Designing a minibinder against 5-formyltetrahydrofolate cyclo-ligase

The target is 5-formyltetrahydrofolate cyclo-ligase from Eubacteriales, an enzyme of folate metabolism. The site spans helices, strands and loops, with both charged and nonpolar side chains.

Target sequence: MERRKLSVHPPALSGLSKGELRSRILSARKALNGEERLVWDSRIRERLLALPEILEADTVYCYADVRNEAGTELLIRDLLSRGVRVALPRVEGKEMFFYYIGGPGDIEPGFMNIPEPGPACRPAEKQTAPVIVPGLVFGRDFFRIGYGGGFYDRFFEREPVHWKAAICYEFQLTDAVFSEEHDVRMDCIVTPDRCLKRK

Starting binder, 79 residues: MFSDFDFGDLFYFFQQASKSQLEKALKKLGFVDVDSMSKKELVDLLFDLFILYYLFPEDLSEEQKEAFEEAFEYLKKNQ

Folding the sequences together gives this model.
Amino acid sequence: MERRKLSVHPPALSGLSKGELRSRILSARKALNGEERLVWDSRIRERLLALPEILEADTVYCYADVRNEAGTELLIRDLLSRGVRVALPRVEGKEMFFYYIGGPGDIEPGFMNIPEPGPACRPAEKQTAPVIVPGLVFGRDFFRIGYGGGFYDRFFEREPVHWKAAICYEFQLTDAVFSEEHDVRMDCIVTPDRCLKRK
Amino acid sequence: MFSDFDFGDLFYFFQQASKSQLEKALKKLGFVDVDSMSKKELVDLLFDLFILYYLFPEDLSEEQKEAFEEAFEYLKKNQ
């Protein structure tokens, strides 16, 4: 830890361990104002739907938000209304697989009441689909700290060609993320305030 | 357990358990196929799950809350 030169202390997340980052971000998300979240989610949705990689896609892999993640309900509804196929993940052991949904009736509570596609949903097989990716912390170096267990990292090792659009609130963005072996970089990061694209 | 100190104690608590104990705790929470996960991955996952249990208990059934309590007591008893 002490081997890295830190700036003279302005960023709140700089120098923290992954556990400290996770707990701080989760606490900040717990404290979010619901009305402010709705405005932020709308801005993220508008920015995402302006991206050619999303606009031109016939299939989008997304997630169903939980516990004050950047919200996806209206995004998913908008994509479905445009005739875009939408797939959501289900955790199966240590792996994560995507399944098509047709609407909210296809979503059931899974482990920890995490919304997951129900058992009747068909597996998604579009390995080139753009993936909308959640996380706890994102760096301007396009690395991500997610929840423990490495589910998205293992998924992207298995299906590496997906275009990866991270979404998060601005406070989840930092200068750099402490990356580990096998960490995957996002192709873009969208916040309410901006869209950062990897060159 | 809202203070940063309390969460630091929780993270350290999971780090003290053996890999096998962490696997059993996760199995009590309903995870399967955790044998191939590293100890670091198991610690990170348990820590995140317990933070979510603490911060968002309203999202859990009574049976789920009991499972968290049982997993914690199992780890505590075996340390």

All structures and binding outcomes here come from computation, and none has been measured.

Round 1. What does I51K + L55P do to the starting binder?

Prediction: Predicted binding is reduced, and the start remains the running best. In the binder's third helix, Ile51 rests against target Ser23 and Leu26, while Leu55 meets target Leu26 and makes a backbone hydrogen bond to Lys30. The variant cannot be placed reliably. Proline may distort the helix, and lysine may be repelled by target Arg22.

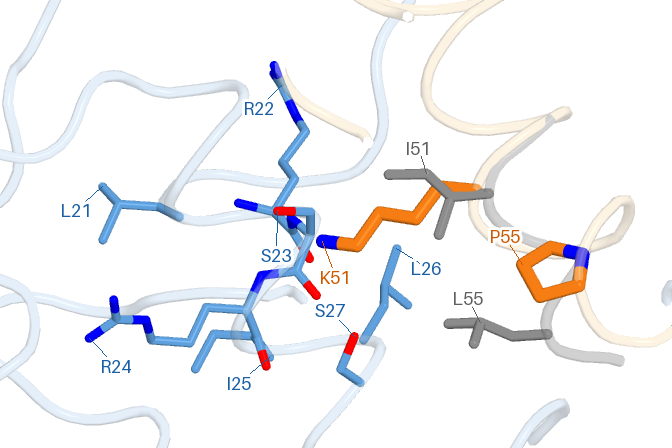
I51K + L55P overlaid on the earlier pose near target Arg22, Ser23 and Leu26, with old side chains gray, new ones orange and target residues blue. These views use one predicted model apiece and draw its polar contacts as dashes; the discussion ignores those that don't recur across predictions.

Round 2. How does K40I + Y53W fare?

Prediction: The pair is predicted to be harmless but brings no gain, so it is not kept. Binder Lys40 gives up a salt bridge to target Glu180, which suggests that bridge is dispensable. Position 53, in the same helix, makes no lasting target contact with either ring.

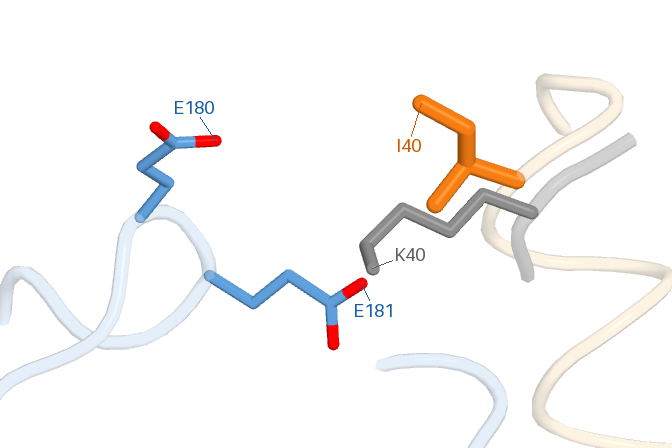
K40I beside target Glu180 and Glu181.

Round 3. What comes of L55Y + L60Y?

Prediction: Predicted binding is improved, making this the running best. Binder Tyr55 keeps leucine's contacts, reaches target Ser27 and hydrogen-bonds to Ser23. In the following loop, Tyr60 still touches target Met112 and adds packing and a hydrogen bond with Arg67. Both tyrosines offer a hydroxyl while preserving nonpolar bulk, so either could explain the gain.

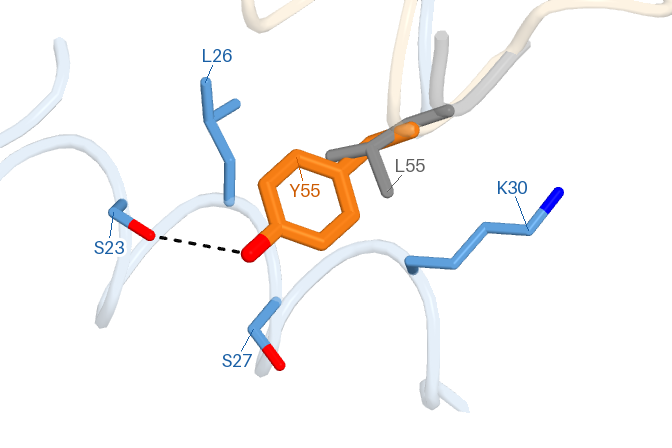
L55Y among target Ser23, Leu26, Ser27 and Lys30.

Round 4. What happens with Y55S + Y60E?

Prediction: The variant scores far below the running best and is dropped. It has no dependable modelled placement. Losing both rings probably strips away packing against target Leu26 and Met112, which a small hydroxyl side chain and an acid cannot replace.

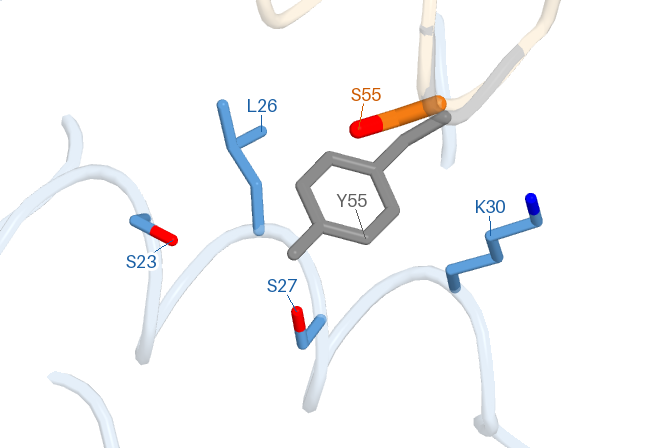
Y55S with target Ser23, Leu26, Ser27 and Lys30.

Round 5. How does D59V + Y60F compare?

Prediction: It is disfavored by the calculation and set aside. Both binder loop positions still touch target Arg67, but Val59 cannot form aspartate's salt bridge, and Phe60 lacks tyrosine's hydrogen bond. That arginine seems to prefer polar partners to packing alone.

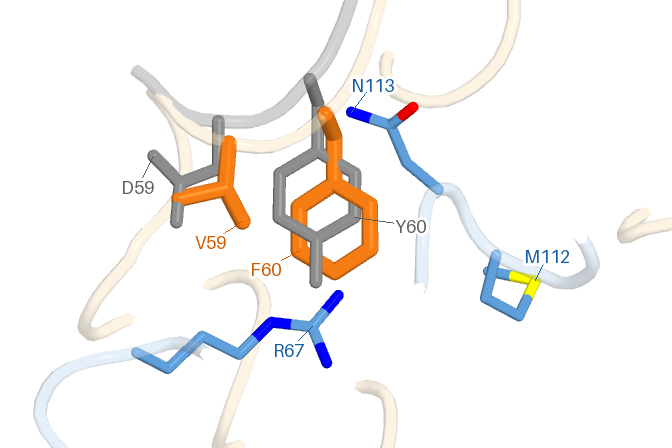
D59V + Y60F near target Arg67, Met112 and Asn113.

Round 6. What is the effect of L45S + F47T?

Prediction: These swaps are predicted to be harmful and are discarded. In the binder's third helix, Ser45 trades packing against target Gly148 for a hydrogen bond to the Gly149 backbone, while Thr47 loses phenylalanine's contacts with target Gly19 and Arg22. Binder Glu41 also loses its salt bridge to target Arg154. New contacts elsewhere apparently fail to compensate.

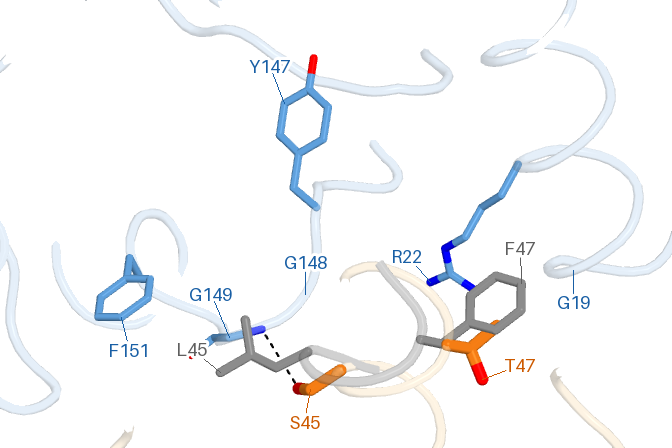
L45S + F47T with target Gly19, Arg22, Gly148 and Gly149.

Round 7. What does L52Q do alone?

Prediction: It is predicted to be helpful and joins the running best. Gln52, in the binder's third helix, preserves leucine's packing against target Leu26 and Arg67 and adds a hydrogen bond to that arginine. The amide probably suits this partly polar spot, even though binder Asp48 loses its salt bridge to target Arg22.

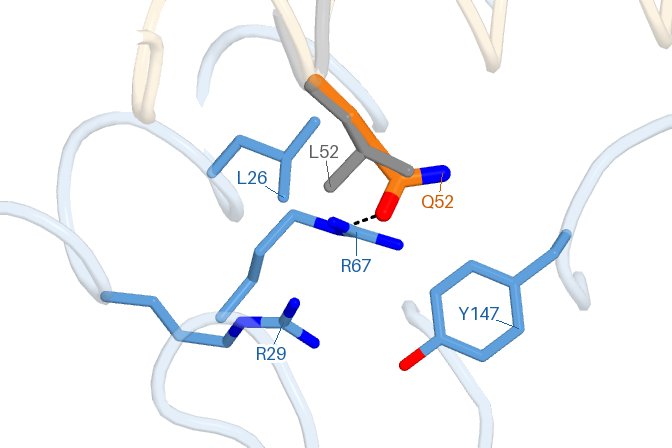
L52Q among target Leu26, Arg29, Arg67 and Tyr147.

Round 8. Where does F56W + E58Q lead?

Prediction: Predicted binding is essentially unchanged, and the running best stands. In the binder's loop, Trp56 touches target Arg29, Lys30, Arg67 and Asn68, just as phenylalanine does. Gln58 forfeits a salt bridge to target Lys30, while other contacts come and go, perhaps balancing out.

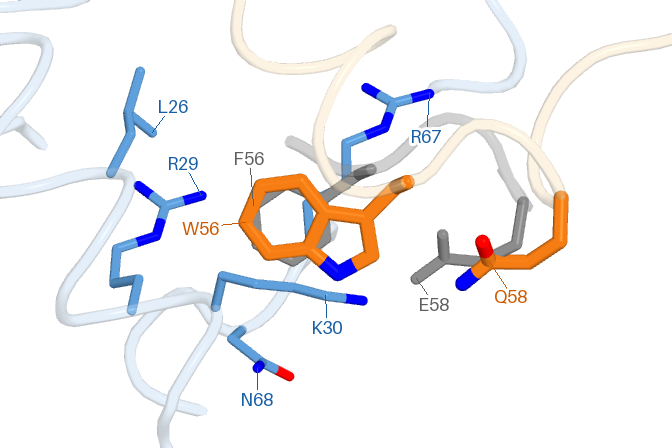
F56W + E58Q beside target Arg29, Lys30, Arg67 and Asn68.

Round 9. What about L45M + Y60Q?

Prediction: The pair scores below the running best and is not retained. Binder Met45 keeps contact with target Gly149 but loses Gly148. Gln60 only brushes target Arg67, where tyrosine makes a hydrogen bond. Both replacements are flexible and may settle less readily against the target.

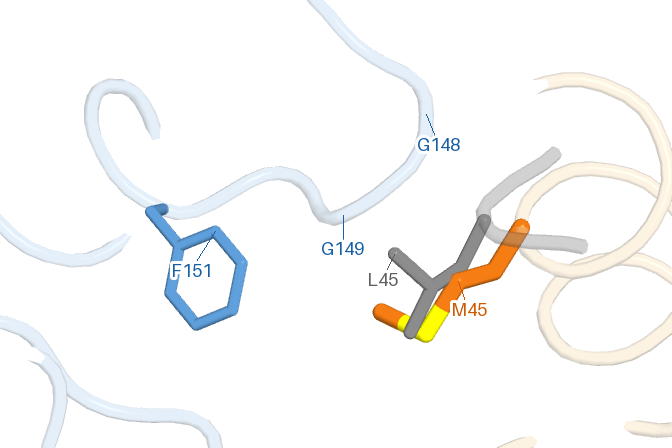
L45M near target Gly148, Gly149 and Phe151.

Round 10. How does the binder respond to F31D + I51E?

Prediction: The variant is favored by the calculation and becomes the running best. Binder Glu51 still lies against target Leu26 and gains a salt bridge to Arg22, a charge match consistent with the earlier lysine result. Asp31, in a binder loop, loses phenylalanine's contact with target Phe111, which binder Val32 and Leu49 now touch. Binder Glu41 also pairs with target Lys94, so the gain may have several sources.

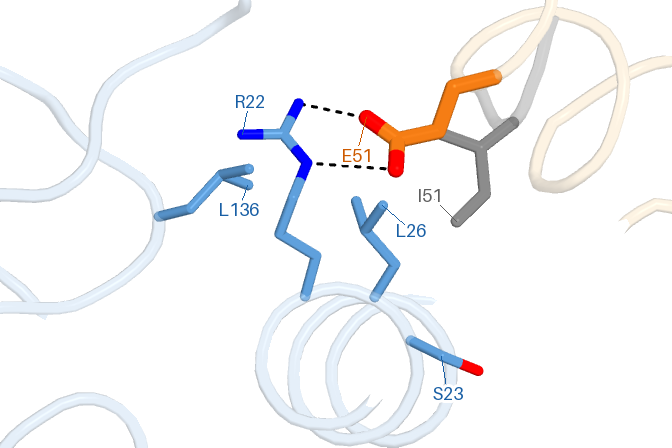
I51E with target Arg22, Ser23 and Leu26.

Round 11. What follows from D48R + D59A?

Prediction: Predicted binding is sharply reduced, and both swaps are dropped. Binder Asp48 hydrogen-bonds to the backbone of target Gly148, whereas Arg48 loses that bond and brings positive charge close to target Arg22. Repulsion is a plausible cause, since binder Asp59 has only glancing contacts to lose, though the swaps are not tested separately.

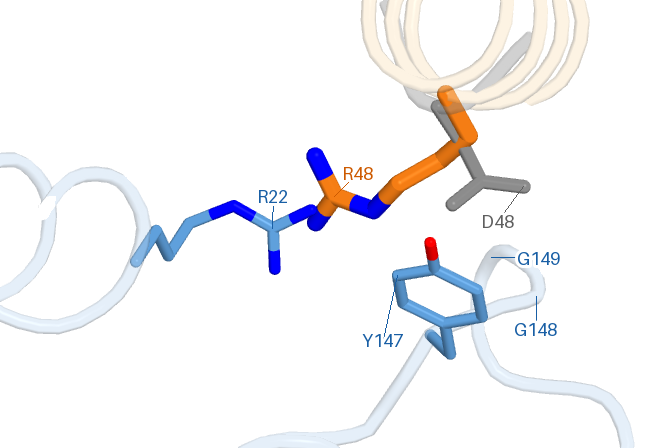
D48R beside target Arg22, Tyr147 and Gly148.

Round 12. How does L26A + Y55M turn out?

Prediction: It is strongly disfavored by the calculation and left behind. Binder Met55 retains tyrosine's packing but lacks its hydrogen bond to target Ser23. The binder's own Leu26, in its second helix, only grazes target Phe111, and alanine makes no stable contact. These modest changes hardly explain so large a drop; alanine might also loosen the binder's fold.

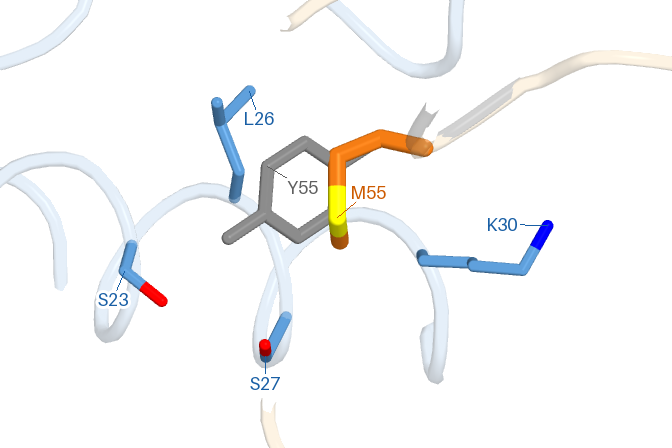
Y55M among target Ser23, Leu26, Ser27 and Lys30.

Round 13. What results from M37F + S61T?

Prediction: The pair scores above the running best and replaces it. Both swaps lie in binder loops. Phe37 keeps methionine's contact with target Lys94 and extends to Gly93, while Thr61 makes a faint new contact with target Asn113. A flat ring may cover the target's loop more fully.

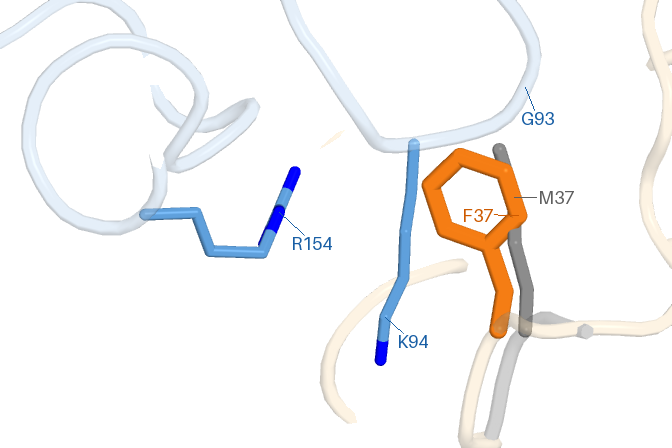
M37F near target Gly93, Lys94 and Arg154.

Round 14. What does D31K + D48G bring?

Prediction: Predicted binding is improved, and both swaps carry forward. Where aspartate only skims target Phe111, binder Lys31 lies against it and hydrogen-bonds to the target's Gly93 backbone. Binder Gly48 surrenders a salt bridge to target Arg22 and most of its packing, but binder Leu45 gains a backbone-to-backbone hydrogen bond with target Gly148. Removing the side chain may let the helix sit closer.

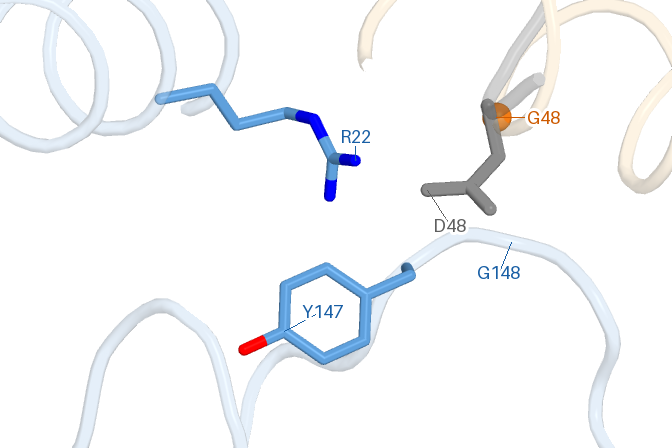
D48G with target Arg22, Tyr147 and Gly148.

Round 15. How does D33K + L45Y perform?

Prediction: It scores about level with the running best and is not adopted. Binder Tyr45 keeps leucine's contacts and adds target Gly149. However, Lys33 in the loop largely loses contact with target Gly93, and binder Lys31 lets go of Gly93 and Phe111. Gains and losses may cancel.

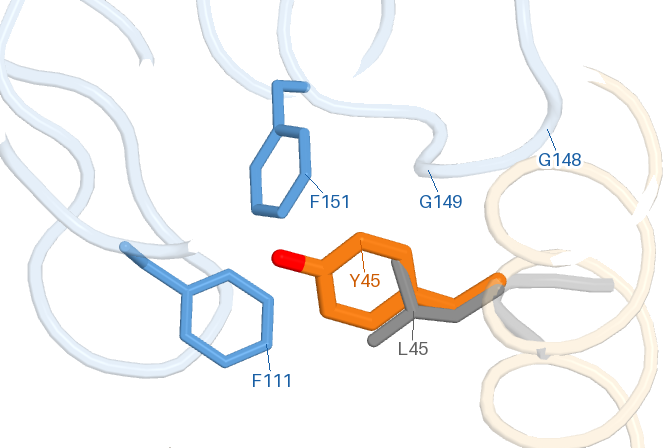
L45Y among target Phe111, Gly148, Gly149 and Phe151.

The overall best is the round 14 design, which scores far above the start and has a confidently predicted interface. It carries F31K + M37F + D48G + I51E + L52Q + L55Y + L60Y + S61T.

Final sequence: MFSDFDFGDLFYFFQQASKSQLEKALKKLGKVDVDSFSKKELVDLLFGLFEQYYYFPEDYTEEQKEAFEEAFEYLKKNQ

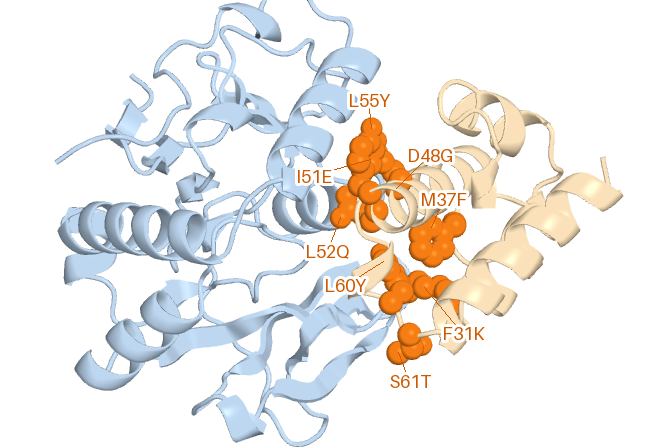
The final complex, with the target pale blue, the binder pale orange and side chains that differ from the start as orange spheres.

What does this target want from a binder? The predictions favor a third helix and following loop that combine packing with polar bonds. That means glutamate at binder position 51 for target Arg22, tyrosine at 55 for target Ser23 and Leu26, and glutamine at 52 and tyrosine at 60 for target Arg67, with an aromatic ring at 56 alongside. They also favor binder Lys31 and Phe37 near target Gly93, and binder Leu45 and Gly48 by the target's Gly148 loop. Only Gln52 is tested alone, so the other preferences are inferred from pairs.

The predictions argue against positive charge at binder positions 48 and 51, proline at 55, replacing the tyrosines at 55 and 60, and shrinking positions 45 and 47 together.